Engineer: The target is the RES domain protein from Marinomonas: MKLFRLCRTEFADTAFDGYGARTYGGRWNPKGSSCVYLGESKSVCLLETVVHLHDASALDQFAMLSIEVPDDLILKFPEDALPKSWQAYPAPQELADLGAEWLDSQASLILLVPSVISGDYCALLNPNHPRCKEFTSLAQREAFRIDQRLVQKV

The starting minibinder is: MSIEEKLLKIHDLMMDSGIGEFFGAPNDDGPLERILAKGPSILSKMSILILKNMKGNSESALKYAKNLSEKQKENLEKIKKLLEEVIEEAEKQ

Modelled complex:
């Protein structure tokens, strides 16, 4: 499966270390747990990034990276097993607890979870999984183009 | 047998025949050991997903793995059956 990460170009060399999510927490990880947020498509990555930008023109400073992960290292969390409030803002604590449980389990490199923003899937990567560096060391720089309507909207 | 007793039996079968590699942790610190360490009262939805993945791994090993010993095949079949029972029981909760 090909998975994508949009990150600031200056941090491309550490794009998969999970430092930002460990420091600030995320929807699916508590503070103190290293986790990396990927998208199943370039479009998912763009939507997830743009909703947090003050000015979408900042996307000029971003790089799109991709990795290829075999299906036997991927778990998909079924949407019908999520708490009914899973789309809420702020995120229910149960989502971060679920992510922490998965991270601690070492059961897979990737956990697929629904995106509250796009309705497509995001992917969580466990940077502490024993096989993480095997795939992240092969990361590719992807070409991507920002539609001017995204820049004009913010 | 309780869910915990079945999980402990699965662990023993994995250790008995060196088949832990099919379940993501060939040595001593895999997903099953981590589920057992949490205690056995009610399996979480994440634990059920992990156990379903382990069942799929046992099925794939029986179907595709090369050079399995008769002991390894026997233990994989027992593990698969015990996982089916645990998952069915946990989903009734």
């Amino acid at each position: 499966m090909k998975l994508f990460r949009l990150c600031r170009t200056e941090f491309a060399d550490t794009a998969f270390d999970g430092y930002g999510a460990r420091t600030y927490g995320g929807r699916w990880n508590p503070k103190g747990s290293s986790c990396v947020y990927l998208g199943e498509s370039k479009s998912v990555c763009l939507l997830e990034t743009v909703v947090h930008l003050h000015d979408a023109s900042a996307l000029d400073q971003f790089a799109m990276l991709s990795i290829e992960v075999p299906d036997d290292l991927i778990l998909k969390f079924p949407e019908d097993a999520l708490p009914k409030s899973w789309q809420a803002y702020p995120a229910p604590q149960e989502l971060a607890d679920l992510g922490a449980e998965w991270l601690d389990s070492q059961a897979s490199l990737i956990l697929l979870v629904p995106s509250v923003i796009s309705g497509d899937y995001c992917a969580l990567l466990n940077p502490n999984h024993p096989r993480c560096k095997e795939f992240t060391s092969l990361a590719q720089r992807e070409a991507f183009r920002i539609d001017q309507r995204l820049v004009q909207k913010v | 047998m309780s869910i915990e007793e079945k999980l402990l039996k699965i662990h023993d079968l994995m250790m008995d025949s060196g088949i832990g590699e099919f379940f993501g942790a060939p040595n001593d610190d895999g997903p099953l050991e981590r589920i057992l360490a949490k205690g056995p009262s009610i399996l979480s939805k994440m634990s059920i997903l992990i156990l379903k993945n382990m069942k799929g791994n046992s099925e794939s090993a029986l179907k595709y793995a090369k050079n399995l010993s008769e002991k390894q095949k026997e233990n994989l079949e027992k593990i698969k059956k015990l996982l089916e029972e645990v998952i069915e029981e946990a989903e009734k909760q």

Analyst: Every structure and every effect on binding discussed here is computed rather than measured.

Engineer: The first candidate is P26K, at a binder loop proline with no steady target contact. What happens?

Analyst: Predicted affinity increases, and this becomes the parent sequence. The lysine makes no lasting contact either, so the interface doesn't explain the gain.

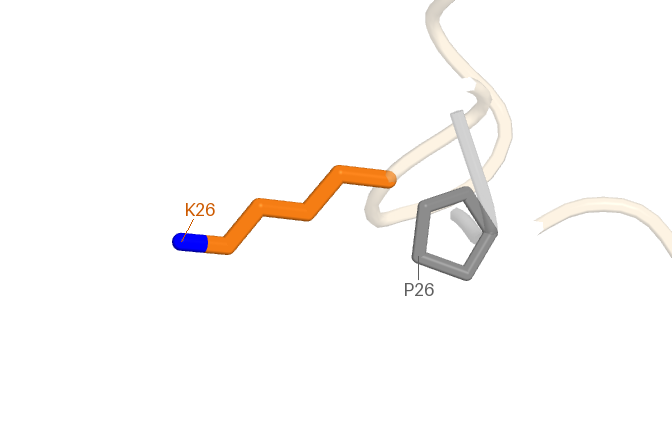
P26K, with the old side chain gray and the new one orange; target residues, blue in close-ups, are too distant to appear. These views use one predicted model apiece and draw its polar contacts as dashes; the text counts only contacts that most of the models share.

Engineer: Next are K38R and L49Y. K38 in binder helix 3 forms a salt bridge with target E101, and L49 in helix 4 rests against target L75 and F77.

Analyst: The pair is predicted to be deleterious and is dropped. R38 bridges to target E101 and D104, while Y49 adds target K76 and P78, hydrogen bonding to the K76 backbone. However, binder K45 loses its hold on target A81, which may outweigh those additions.

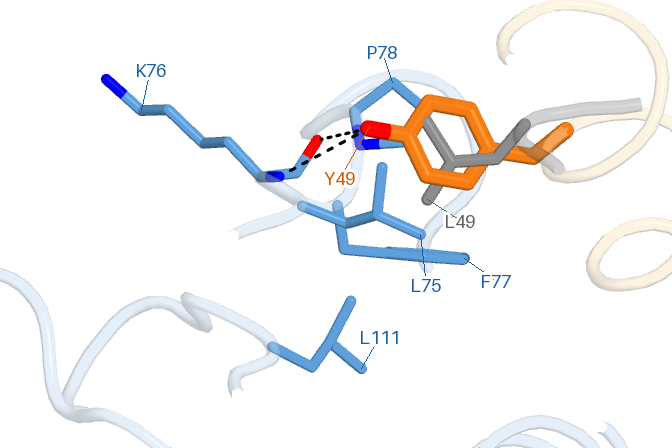
L49Y beside target L75, K76, F77 and P78.

Engineer: What about L49I with N53F? N53, a turn further along helix 4, touches target L75.

Analyst: The calculation favors them, and both enter the parent sequence. I49 contacts target L75, F77 and P78, while F53 spreads over target D72 through L75 and S108. Binder K45 gains a salt bridge to target E94, and binder N57 a hydrogen bond to the target's D72 backbone. Better coverage of a nonpolar patch probably helps, though the credit can't be divided.

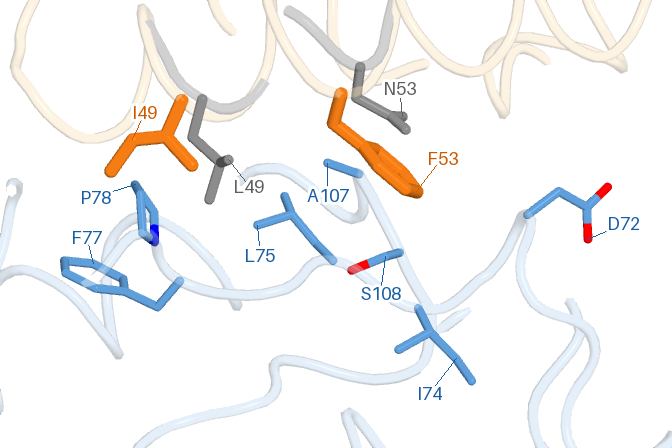
N53F and L49I with target D72, I74, L75, F77, P78 and S108.

Engineer: And G39D with S47R? Binder G39 lies in a loop without steady target contact, and S47 in helix 4 grazes target E101.

Analyst: That candidate is expected to be a weaker binder, so the parent sequence stays. D39 finds no partner, R47 still only brushes E101, and binder N57 loses its bond to target D72. The cause is unclear.

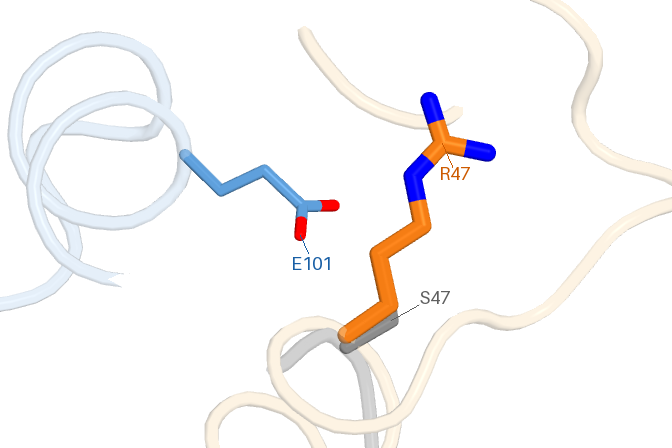
S47R near target E101.

Engineer: How does I49W fare alone? The isoleucine lies against target L75, F77 and P78.

Analyst: Predicted affinity decreases, so I49 remains. Tryptophan keeps F77 and P78 but trades L75 for target A81, and binder K45 loses its bridge to target E94. The large ring may fit poorly and disturb the nearby lysine.

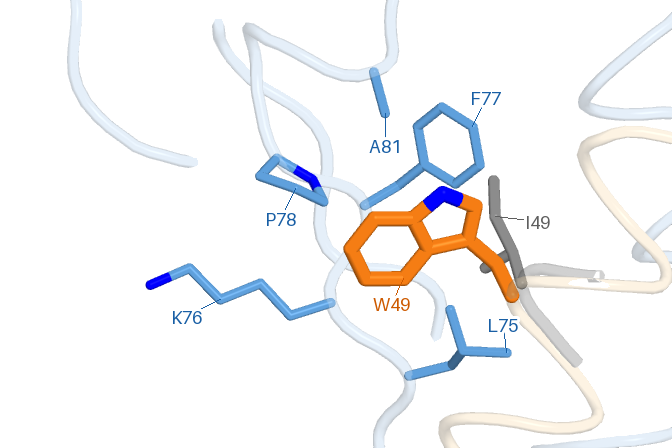
I49W among target L75, F77, P78 and A81.

Engineer: Now M46I and F53L. M46 in binder helix 4 nestles among target F77, L98, E101 and W102, and F53 covers the patch around target I74 and L75.

Analyst: They are predicted to diminish binding greatly and aren't kept. The binder can't be placed reliably, so there are no new contacts to read. A branched residue may suit the methionine's pocket badly, or leucine may cover too little of the patch.

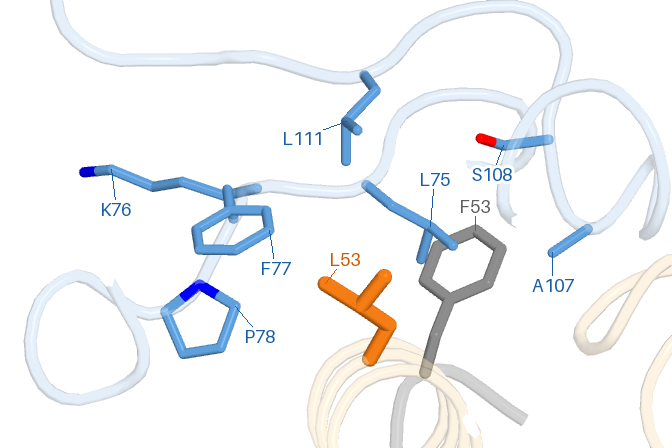
F53L with target L75, F77, P78, A107 and S108.

Engineer: What about K45E with M46E? Next to that methionine, binder K45 touches target A81, hydrogen bonds to its backbone and pairs with target E94.

Analyst: This is strongly disfavored by the calculation and set aside. No dependable binding arrangement emerges. Both glutamates would sit near target E94 and E101, so charge repulsion is plausible.

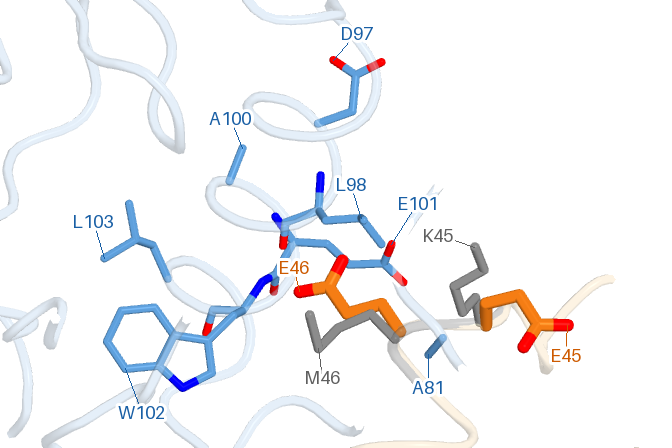
M46E and K45E laid onto the parent's pose, near target A81, L98, E101 and W102.

Engineer: And M46E by itself, in the pocket lined by target F77, L98 and W102?

Analyst: Predicted affinity falls sharply, again with no trustworthy placement, so M46 stays. This mutation is damaging enough alone, probably because burying a charge among nonpolar side chains, beside acidic E101, is costly. The separate effect of K45E remains unknown.

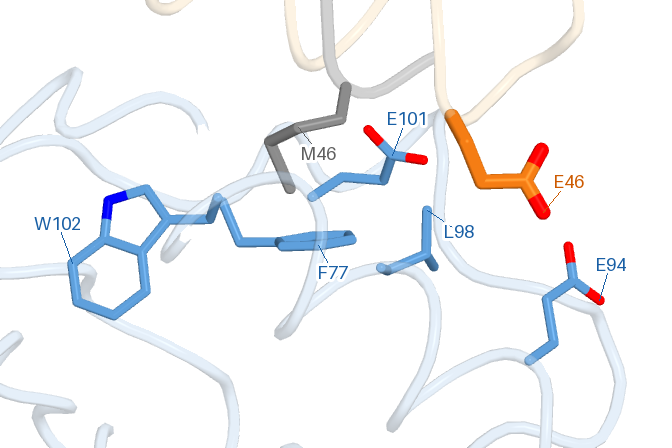
M46E with target F77, E94, L98, E101 and W102.

Engineer: Next is K38Q. In the current parent sequence, that lysine only skims target E101.

Analyst: It is predicted to be deleterious, and K38 is retained. Glutamine skims E101 too, so the contacts say little. A positive charge may be useful near this acidic surface even without a steady salt bridge.

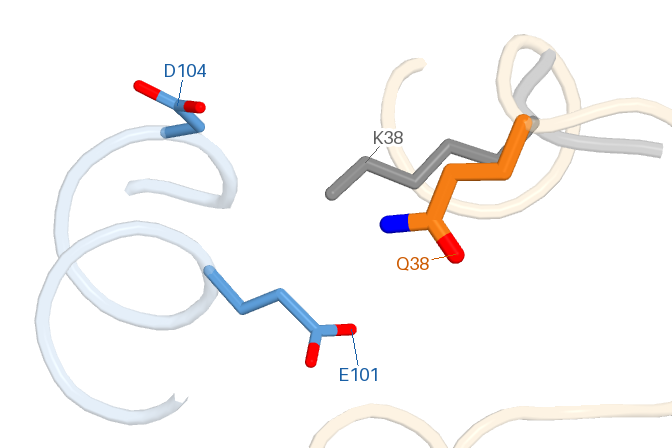
K38Q near target E101 and D104.

Engineer: What of P31K with I49L? P31 in binder helix 3 sits against target A107, and position 49, on target L75, F77 and P78, returns to leucine.

Analyst: A much weaker binder is expected, and neither is adopted. K31 touches target S105 and A107, and L49 keeps the isoleucine's partners. But binder R34 loses its hydrogen bond to target Q106, and binder K45 its polar links to target A81 and E94. Either mutation might alter how the helices sit.

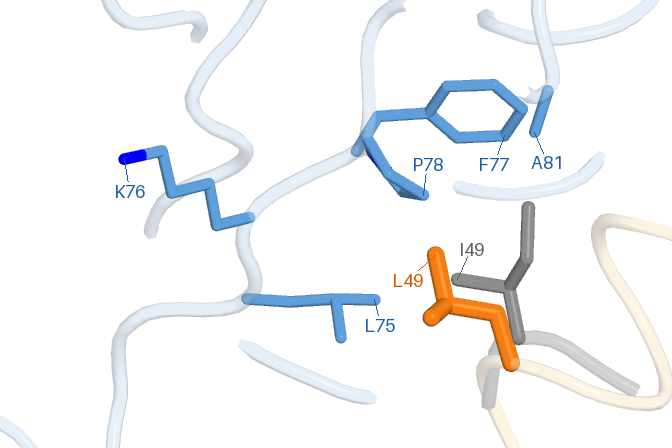
I49L beside target L75, F77, P78 and A81.

Engineer: Then R34L and I50M. R34 in binder helix 3 lies along target S105 and Q106, hydrogen bonding to Q106 and the D104 backbone. I50 in helix 4 touches target A107.

Analyst: The calculation heavily disfavors the pair, leaving the parent sequence unchanged. The binding geometry is uncertain. Leucine's side chain can't make the arginine's hydrogen bonds, a likely cost, although I50M may contribute.

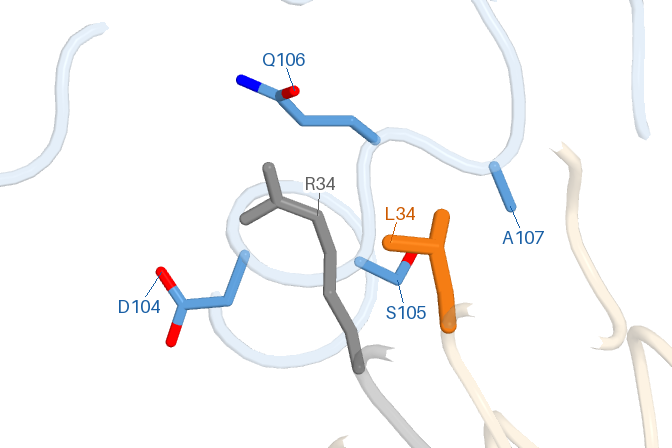
R34L with target D104, S105, Q106 and A107.

Engineer: Suppose R34L comes with K45S, replacing the lysine that reaches target A81 and E94?

Analyst: That is also predicted to diminish binding greatly and is discarded. The complex has no reliable structure. Serine is short and uncharged, so polar anchors on both helices probably go, but neither mutation is isolated.

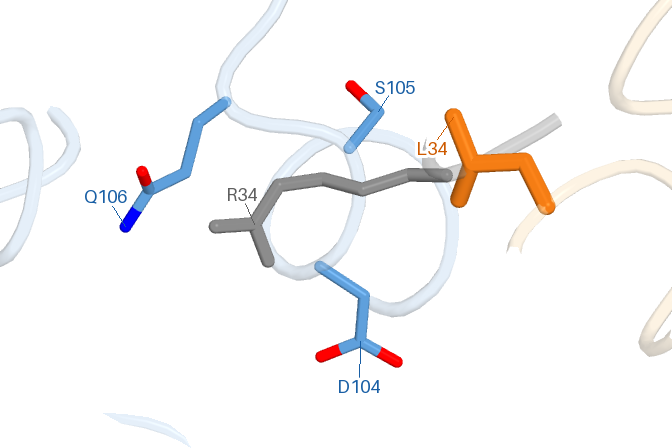
R34L laid onto the parent's pose, beside target D104, S105 and Q106.

Engineer: How about S47F with F53L? The serine lightly touches target E101, and the phenylalanine spans target D72 through L75 and S108.

Analyst: Predicted affinity decreases steeply, so the parent sequence stands. The binder shifts, leaving F47 without a steady partner and L53 on target P78. New contacts form, including binder I35 with target A107, but binder R34 and K45 lose their bonds to the target backbone. Both candidates containing F53L do badly, suggesting the ring helps seat the helix, though each carries another mutation.

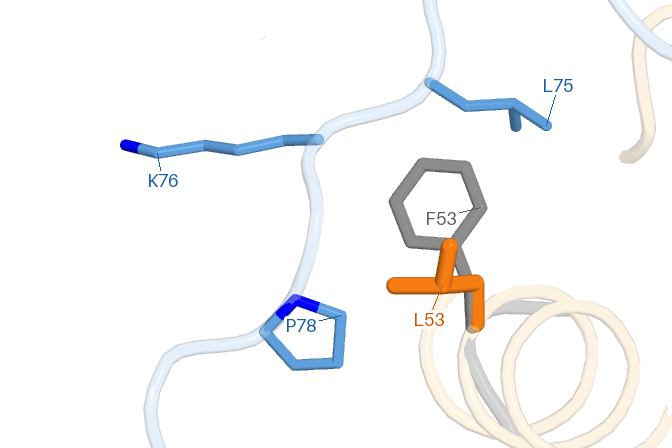
F53L with the old binder laid onto the new pose, near target L75, K76 and P78.

Engineer: Next, S17A and N57Q. S17 in binder helix 1 has no stable target contact, and N57 in helix 4 hydrogen bonds to the target's D72 backbone.

Analyst: Together they are predicted to boost binding, and both join the parent sequence. A17 makes no steady contact, Q57 merely brushes target D72 and A107, and binder F53 loses target L73. The contacts don't explain the gain. Both new residues favor helices more than the old ones, so a steadier fold is possible.

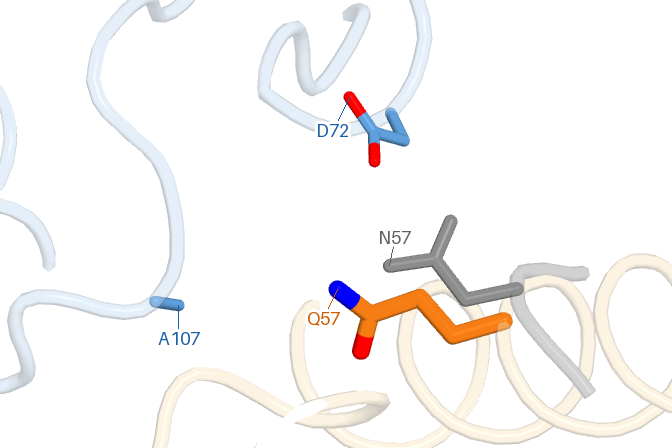
N57Q near target D72 and A107.

Engineer: What do P31D and I49F do? The proline meets target A107, and the isoleucine target L75, F77 and P78.

Analyst: They are predicted to be highly deleterious and aren't carried forward. No convincing placement is found. Aspartate may be repelled by target D104, or phenylalanine may be too bulky, in keeping with the other aromatics at 49.

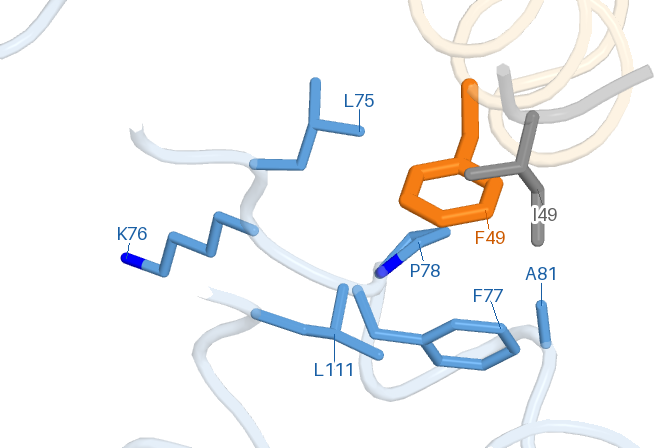
I49F among target L75, F77, P78 and A81.

Engineer: And R34P with I50T? The arginine bonds to target D104 and Q106, and the isoleucine rests on target A107.

Analyst: This candidate is expected to bind far more weakly and is dropped. Its position on the target is unresolved. Proline removes the arginine's hydrogen bonds and may distort helix 3, while threonine offers less nonpolar surface. Either could be responsible.

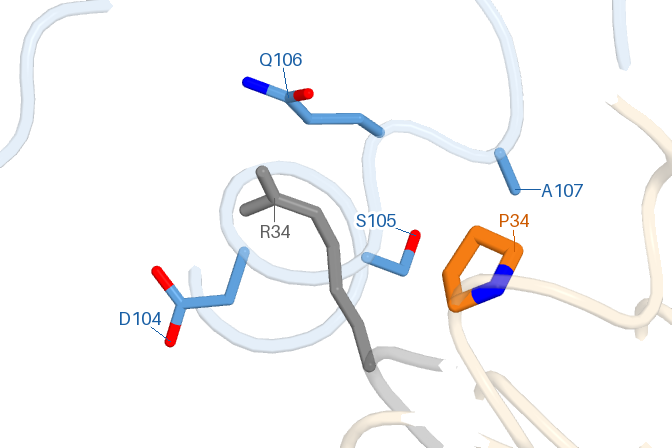
R34P with target D104, S105, Q106 and A107.

Engineer: What about G20Y with S47R? G20 in binder helix 2 lacks steady target contact, and S47 just reaches target E101.

Analyst: The calculation disfavors them, and neither is kept. Y20 finds no partner. R47 forms a salt bridge with target E101, but binder K38 loses its own, so the two may compete for that glutamate. An effect of G20Y can't be excluded.

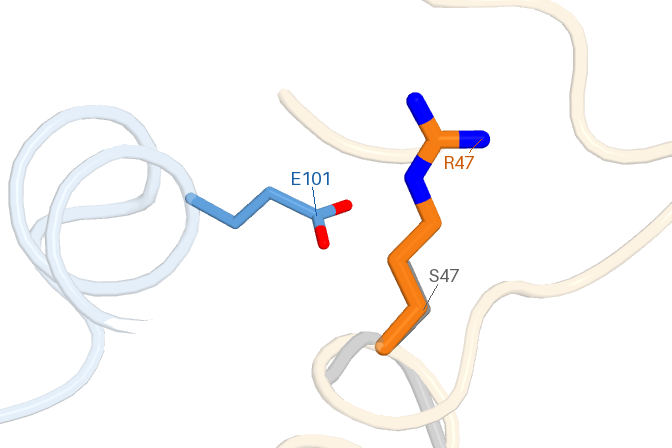
S47R beside target E101.

Engineer: Which design is best overall?

Analyst: The one carrying S17A, P26K, L49I, N53F and N57Q. It has a confidently modelled interface and is predicted to bind far better than the start: MSIEEKLLKIHDLMMDAGIGEFFGAKNDDGPLERILAKGPSILSKMSIIILKFMKGQSESALKYAKNLSEKQKENLEKIKKLLEEVIEEAEKQ

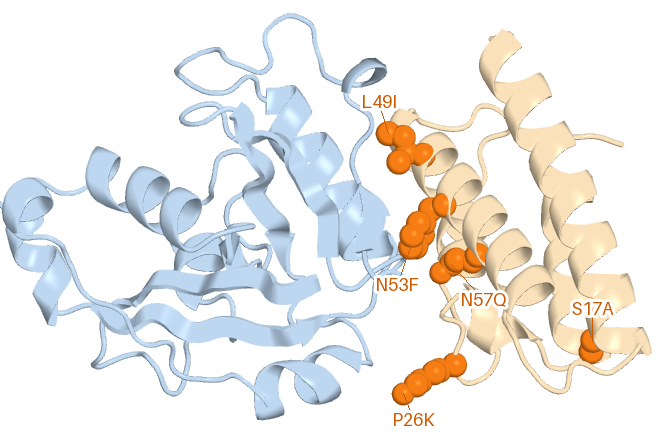
The final complex, with the target pale blue, the binder pale orange and side chains that differ from the start as orange spheres.

Engineer: So what does this target want from a binder?

Analyst: The predictions favor a nonpolar face on binder helix 4. That means methionine at 46 among target F77, L98 and W102, compact isoleucine at 49 on target L75, F77 and P78, I50 against target A107, and phenylalanine at 53 over target I74, L75 and S108.

Around that face, they favor positive binder side chains: R34 bonding to target Q106 and the D104 backbone, K38 near target E101, and K45 reaching target E94 and the A81 backbone. Binder P31 rests on target A107, and binder S44 hydrogen bonds to target E101.

Single mutations argue against glutamate at 46, tryptophan at 49 and neutral glutamine at 38. Paired mutations suggest, less directly, avoiding other aromatics at 49, large residues at 47, and replacements for P31, R34, K45, I50 or F53. An added contact does not guarantee better predicted binding, especially when an existing anchor is lost.